A tryptophan on a β-strand is the landmark of this site on the putative pre-16S rRNA nuclease from Planctomycetia. The structures and outcomes described here were all predicted by computation, and none was measured.

Target sequence: MSEPQQTLPSIGRLAGLDYGSARIGIAICDPSQTWISPLETYSRRNAKLDGEFFGRLVEEEALVGFVVGLPIHCDGKESQKSAEARSFGTWLTDLTGLPVVLFDERFTTSEARQLLAQHAGSGKKKRKKLDGLAAHLILSHFLDSSRQQLSQNDALDR

Starting minibinder, 78 residues: QDYEFEFIFRKGKFYLLVFDKDGRLVWAFTFRLTKEDLRRYRLDGKDAVKRFREEILSELRRLGRDELYRAFEEALSQ

Computed backbone of the complex, before any changes:
């Protein structure tokens, strides 16, 4: 096994998380990991209440794992926020017992801007929509990466 | 209630973005396209929306988004 050590089940619902110190954007996929849709933006409270929220989310959506966005600087260096996201991922695993992948989101913001630019509108409307799209794109890009990796492995194993 | 629907095909994916009257993103849907999807359905704007109609409506119903469900159906009938 010479591949990355962070993998998630290829079947079952995953949640994509756009980490923030005050709010966490949440998106989910279907069990076959074909569709992605946003679920909500959670306003953080404290460890106990946040734990109750994520524990319930796992149960209600039958989650099998999480993808947490990792806000690395464009040059690949860690940011203060990326260190916080890593700690949150550890906390999530400890809380839920589910695998968590930290996923480089440097390209999700660029794709979100490109999608919003295709929406024929003023710049004002574009700014209001960005946060709601980030978790969705994080999960979408992770699944694209996983499917591409699985296809390569399938060709080698077959 | 007035919603705006934006349909985008990019990089092997179909995106539906839904905005309320204030321009807030209130829902999105992304369907990951296989090479077979692209070949089988010859996706363009009209055909793409019809291709994924049932998946979109099914998810809106599962999420209990009845208002969006009705608005999406109404938008397609125009």
């Amino acid at each position: 096994m010479s591949e990355p050590q962070q993998t998630l089940p290829s079947i079952g619902r995953l949640a994509g998380l756009d980490y923030g110190s005050a709010r966490i954007g949440i998106a989910i996929c279907d069990p076959s990991q074909t569709w992605i849709s946003p679920l909500e933006t959670y306003s953080r409270r404290n460890a106990k209440l946040d734990g109750e929220f994520f524990g319930r989310l796992v149960e209600e959506e039958a989650l099998v794992g999480f993808v947490v966005g990792l806000p690395i600087h464009c040059d690949g260096k860690e940011s203060q926020k990326s260190a916080e996201a890593r700690s949150f991922g550890t906390w999530l695993t400890d809380l839920t017992g589910l695998p968590v992948v930290l996923f480089d989101e440097r390209f999700t913001t660029s794709e979100a801007r490109q999608l919003l630019a295709q929406h024929a509108g003023s710049g004002k409307k574009k700014r209001k929509k960005l946060d709601g799209l980030a978790a969705h794109l994080i999960l979408s890009h992770f699944l694209d990466s996983s499917r591409q990796q699985l296809s390569q492995n399938d060709a080698l194993d077959r | 209630q007035d919603y705006e629907f934006e349909f985008i095909f990019r990089k092997g994916k179909f995106y539906l973005l839904v905005f309320d009257k204030d321009g807030r993103l209130v829902w999105a849907f992304t369907f990951r396209l296989t090479k077979e999807d692209l070949r089988r359905y010859r996706l363009d704007g009209k055909d793409a929306v019809k291709r994924f109609r049932e998946e979109i409506l099914s998810e809106l119903r599962r999420l209990g988004r009845d208002e969006l469900y009705r608005a999406f159906e109404e938008a397609l009938s125009q």

In the starting model, the binder's third strand paired with the target around that tryptophan, Trp35, through backbone hydrogen bonds to Thr34 and Ile36. The binder's second helix also lay against Trp35, while its first two strands reached across to the target's helices.

## Step 1: Leu25 and Glu55

The binder's leucine 25 went to lysine and glutamate 55 to tryptophan. Leu25, in a loop, had touched target Leu133, and Glu55, on the second helix, target Trp35. With these substitutions, the prediction was that contact with the target should weaken greatly. No reliable pose emerged. Charge beside a leucine or crowding at Trp35 could each have been responsible.

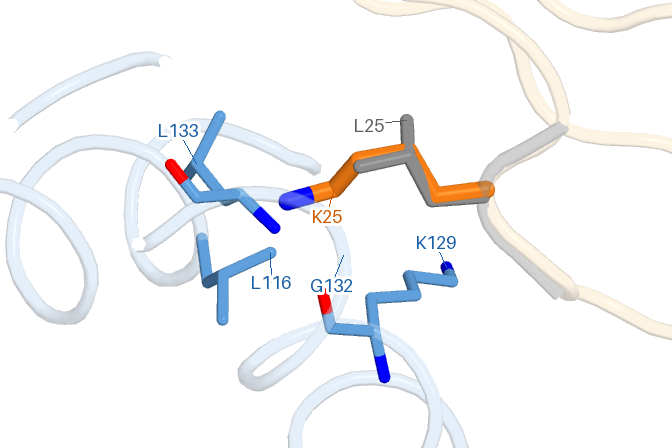
Leucine 25 to lysine, overlaid on the earlier pose, with the old side chain gray, the new one orange, and target residues including Leu116 and Leu133 blue. Only one of the repeated predictions is pictured each time, with dashes for its possible hydrogen bonds; the text counts only contacts that most of the models share.

## Step 2: Arg24

Arginine 24, a loop residue that grazed target Lys129, became glycine. The modelled complex seemed about as tightly bound, and the starting design stayed. Gly24 brushed target Lys128, suggesting that this position was peripheral with either residue.

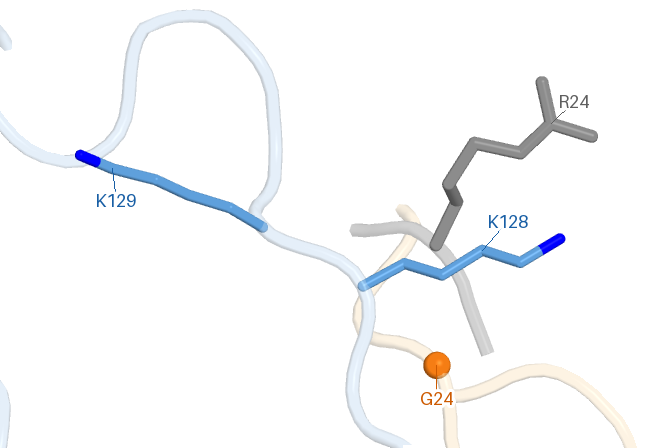
Arginine 24 to glycine, near target Lys128 and Lys129.

## Step 3: Ala28

Alanine 28, on the third strand against target Pro38, became tyrosine. Predicted affinity turned out lower. The ring kept Pro38, reached target Leu133 and His136, and hydrogen-bonded to the backbone of Gly132. Those added contacts did not explain the loss, though tyrosine may have been too large to fit comfortably.

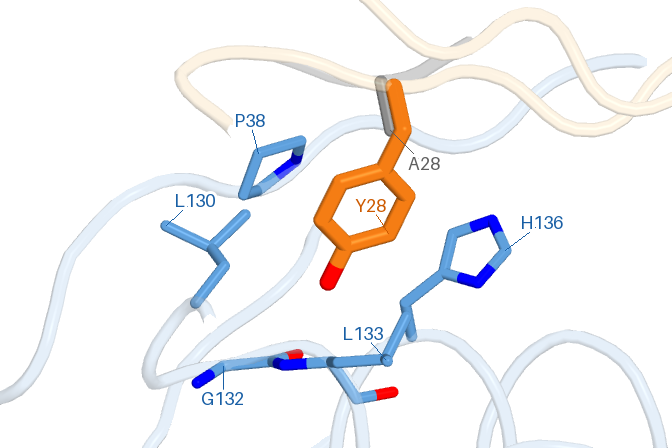
Alanine 28 to tyrosine, among target Pro38, Gly132, Leu133 and His136.

## Step 4: Arg32 and Arg62

Arginine 32 went to histidine and arginine 62 to proline. On the third strand, Arg32 had hydrogen-bonded to the target backbone at Gln33 and Thr34, lain against Ile36 and Leu143, and formed a salt bridge with Asp144. Arg62 had paired with target Glu61, close to target Arg13. Together the substitutions were predicted to make the design bind far worse, and it could not be placed with confidence. Histidine lacks arginine's reach, and proline may have disrupted the second helix.

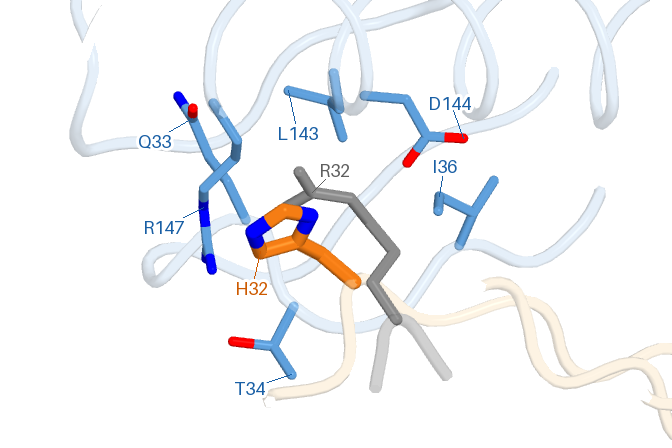
Arginine 32 to histidine, overlaid on the earlier pose beside target Gln33, Thr34, Leu143 and Asp144.

## Step 5: Ile8

Isoleucine 8, on the first strand against target Leu115 and Gln118, became valine. The computed effect on binding was roughly neutral, and isoleucine stayed. Val8 held Leu115 but lost Gln118, and binder Arg10 no longer rested on target Gln114, so those contacts probably mattered little.

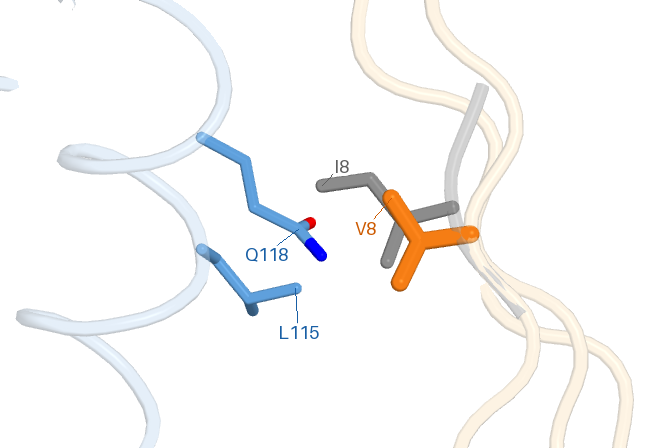
Isoleucine 8 to valine, beside target Leu115 and Gln118.

## Step 6: Phe31

Phenylalanine 31, on the third strand against target Trp35, became arginine. Compared with the running best, this binder showed a predicted gain in affinity and was carried forward. Arg31 lay along both Thr34 and Trp35 of the target. Arginine can cover an aromatic ring while keeping a polar tip in water, which may have suited this spot. The gain came even though binder Arg32 lost its salt bridge to target Asp144.

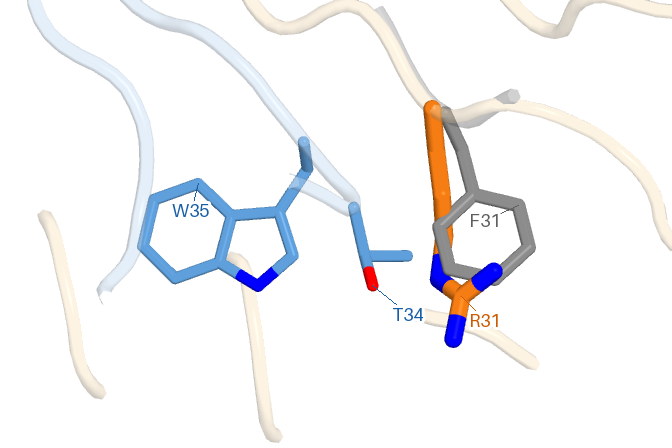
Phenylalanine 31 to arginine, beside target Thr34 and Trp35.

## Step 7: Glu4 and Glu59

Glutamate 4 went to alanine and glutamate 59 to glutamine. Glu4, on the first strand, had no lasting target contact, while Glu59, on the second helix, had touched target Trp35 and hydrogen-bonded to Ser37. Contact with the target was expected to strengthen, and both substitutions were kept.

Gln59 made the same contacts, and Ala4 still made none. The pose shifted, however, bringing binder Lys11 into a salt bridge with target Glu111 and binder Leu17 onto target Leu116, while some packing on target Leu133 and Pro38 was lost. Shedding negative charge may have helped, but neither substitution was tested alone.

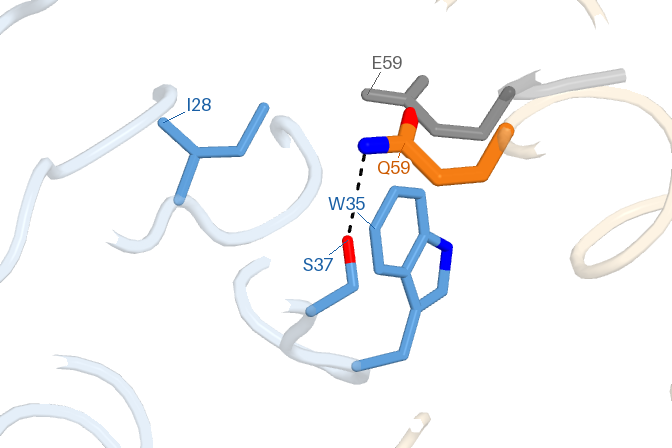
Glutamate 59 to glutamine, near target Ile28, Trp35 and Ser37.

## Step 8: Arg32 and Ile56

Arginine 32 went to proline and isoleucine 56 to alanine. In this pose Arg32 had bonded to the backbone of target Thr34 and leaned on Arg147 despite their like charges. Ile56, on the second helix, had no consistent target contact. The modelled complex seemed much more loosely bound, with no dependable pose. Proline has no amide hydrogen to offer a neighbouring strand, and alanine may have undermined the binder's own packing.

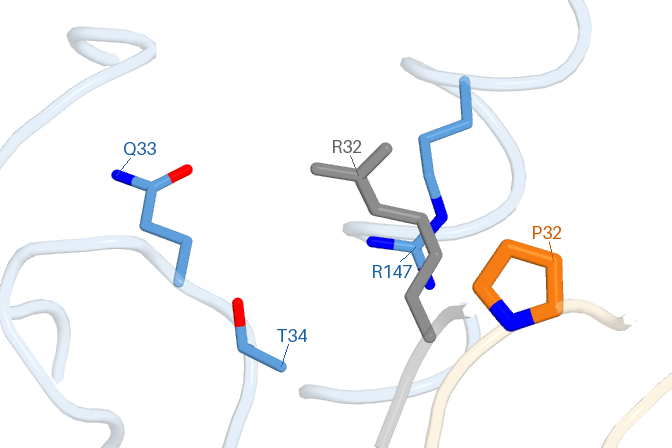
Arginine 32 to proline, near target Gln33, Thr34 and Arg147.

## Step 9: Ile8 and Arg31

Isoleucine 8, against target Leu115, became tyrosine, and arginine 31, along target Thr34 and Trp35, became glutamate. Computed affinity came out far lower, and the binder's placement was uncertain. Tyrosine could have crowded the target helix, or a carboxylate could have been a poor partner for the tryptophan ring.

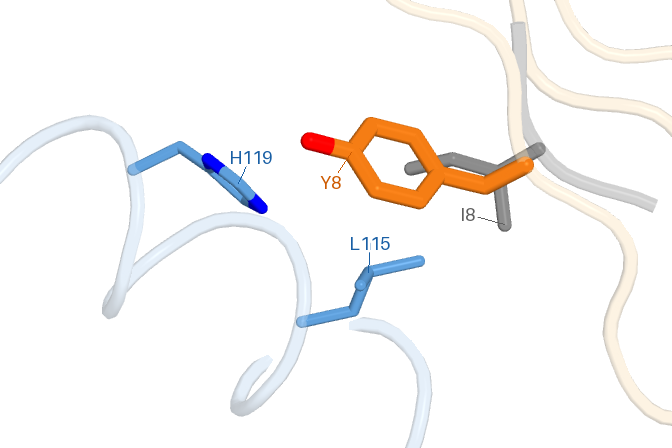
Isoleucine 8 to tyrosine, overlaid on the earlier pose beside target Leu115 and His119.

## Step 10: Phe29 and Lys35

Phenylalanine 29, on the third strand against target Trp35, became glutamate. The binder's lysine 35, on its first helix with no regular target contact, became alanine. The pair was predicted to bind the target about as well as before and was not kept. Glu29 still touched target Trp35 and added a hydrogen bond to Ser37, while binder Lys11 lost its salt bridge. An aromatic ring was apparently dispensable at position 29.

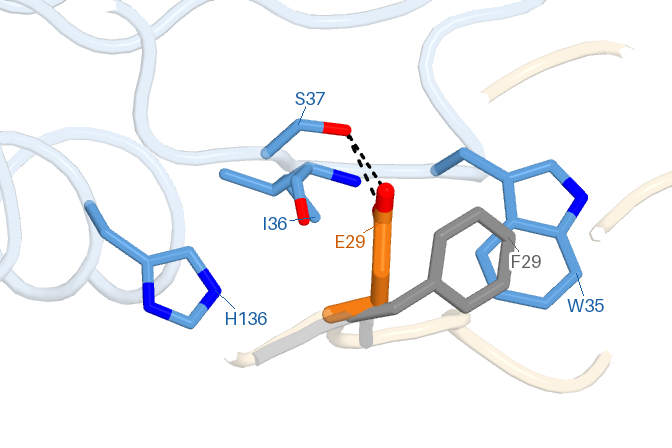
Phenylalanine 29 to glutamate, beside target Trp35 and Ser37.

## Step 11: Ala28 and Phe29

Alanine 28 went to valine and phenylalanine 29 to isoleucine. By now Ala28 only skimmed the target around Pro38, Leu130 and His136, while Phe29 rested on target Trp35. The predicted effect on binding was positive, and this became the running best.

Val28 settled against target Pro38, Leu130 and His136, and Ile29 against Trp35 and Ser37, although binder Gln59 lost its hydrogen bond to that serine. Both new residues are β-branched and favor strands, and valine plausibly filled a space too small for tyrosine. Their separate contributions remained unknown.

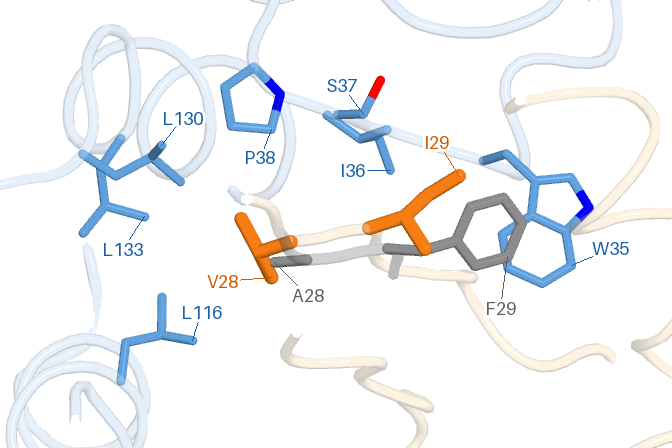
Alanine 28 to valine and phenylalanine 29 to isoleucine, with target Trp35, Ser37, Pro38 and Leu130.

## Step 12: Thr30 and Arg31

Threonine 30 went to histidine and arginine 31 to leucine. On the third strand, Thr30 had paired with the backbone of target Ile36 and hydrogen-bonded to His136, and Arg31 had covered target Thr34 and Trp35. Against the running best, this binder showed a large predicted loss of affinity and gave no trustworthy pose. Histidine may have been too bulky amid the strand pairing, and leucine may have given up what arginine had added.

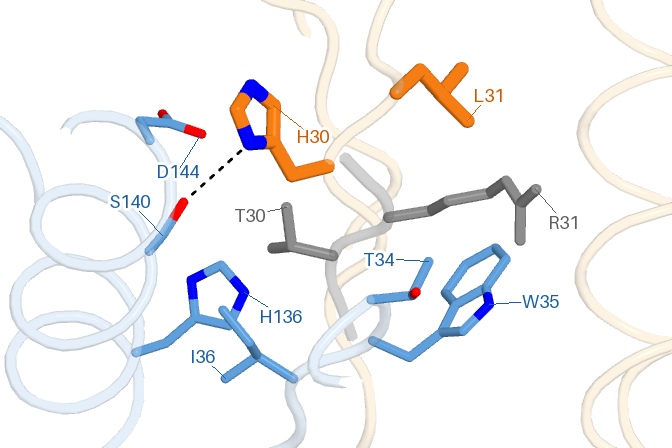
Threonine 30 to histidine and arginine 31 to leucine, overlaid on the earlier pose with target Thr34, Trp35, Ile36 and His136.

## Step 13: Arg10 and Leu63

Arginine 10, on the first strand against target Leu115, became histidine. Leucine 63, on the second helix and just within reach of target Ile28, Ser37 and Leu39, became glutamate. Contact with the target was expected to weaken. His10 kept Leu115 and Glu63 hydrogen-bonded to Ser37, but binder Trp27 and Gln59 came away from target Ser37 and Trp35, respectively. A charge in this rather hydrophobic corner may have cost more than the new bond returned.

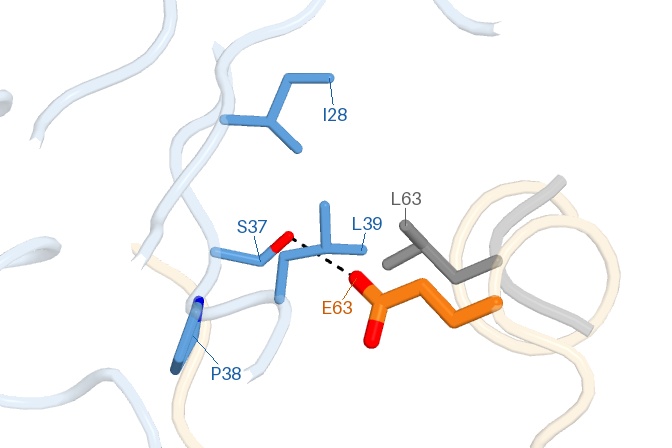
Leucine 63 to glutamate, near target Ile28, Ser37 and Leu39.

## Step 14: Lys13 and Ile56

Lysine 13 went to arginine and isoleucine 56 to alanine. Lys13, on the second strand, had bonded to target Ser140 and Asp144, and Ile56 by now touched target Trp35. The complex seemed far more loosely bound in the model. Arg13 kept the Asp144 salt bridge but lost the Ser140 hydrogen bond, Ala56 still reached Trp35, and binder Phe19, Val28 and Arg31 lost some packing. Ala56 had also featured in step 8, which made it a suspect, though it was never isolated.

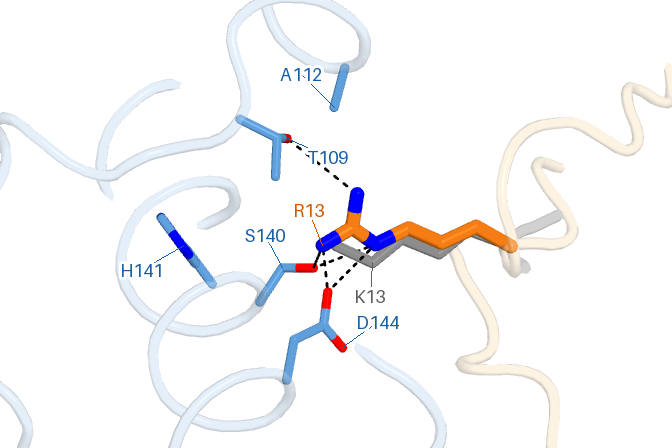
Lysine 13 to arginine, near target Ser140, His141 and Asp144.

## Step 15: Ile8 and Arg32

Isoleucine 8, against target Leu115 and His119, became valine. Arginine 32, which had recovered its starting contacts and also touched target Arg147, became proline. Predicted affinity turned out lower. Val8 made no stable contact, and Pro32 touched target Thr34 and Arg147 without the hydrogen bonds or salt bridge. Since valine alone had been neutral in step 5, albeit in an earlier design, proline was the likelier cause.

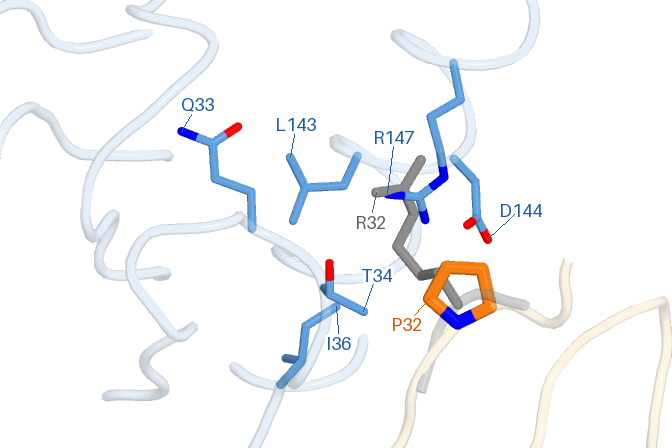
Arginine 32 to proline, among target Thr34, Leu143, Asp144 and Arg147.

## Step 16: Trp27 and Thr34

Tryptophan 27, on the third strand against target Ser37, became asparagine. The binder's threonine 34, in a loop without persistent target contact, became aspartate. The substitutions were predicted to make the design bind worse. Asn27 only grazed target Pro38, and binder Phe19 left target Ala120. Losing the large ring may have loosened the local packing, although the aspartate could have contributed.

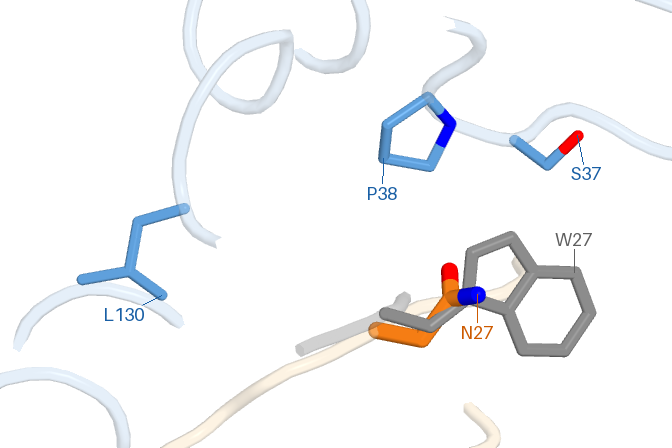
Tryptophan 27 to asparagine, near target Ser37, Pro38 and Leu130.

## The resulting design

The best design overall came from step 11 and was predicted to bind far better than the start, with a confidently modelled interface. It carried the new residues Ala4, Val28, Ile29, Arg31 and Gln59.

Final sequence: QDYAFEFIFRKGKFYLLVFDKDGRLVWVITRRLTKEDLRRYRLDGKDAVKRFREEILSQLRRLGRDELYRAFEEALSQ

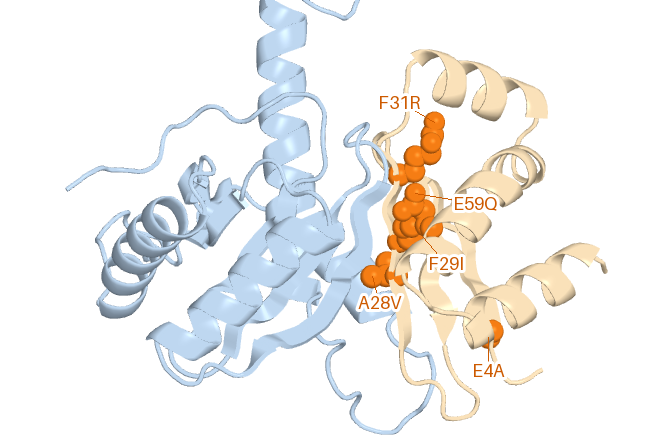
The whole final complex, with the target pale blue, the binder pale orange, and side chains that differ from the start as orange spheres.

The predictions favored a binder strand paired with the target backbone at Thr34 and Ile36. Along it, they preferred a small branched hydrophobe at 28, threonine at 30 to meet target His136, and arginines at 31 and 32. Position 29 was more tolerant, with isoleucine in the best design. Target Trp35 ended up surrounded by binder Phe14, Ile29, Arg31, Phe52, Glu55, Ile56 and Gln59. Against the target's helices, the favored design placed an aliphatic residue at 8 beside target Leu115, and lysines at 11 and 13 opposite target Glu111 and Asp144.

The predictions argued most directly against tyrosine at binder position 28. With the caution due to paired substitutions, they also disfavored proline at 32 or 62, added bulk at 8, 30 or 55, charge in place of Leu25 or Leu63, and shrinking Trp27 or Ile56.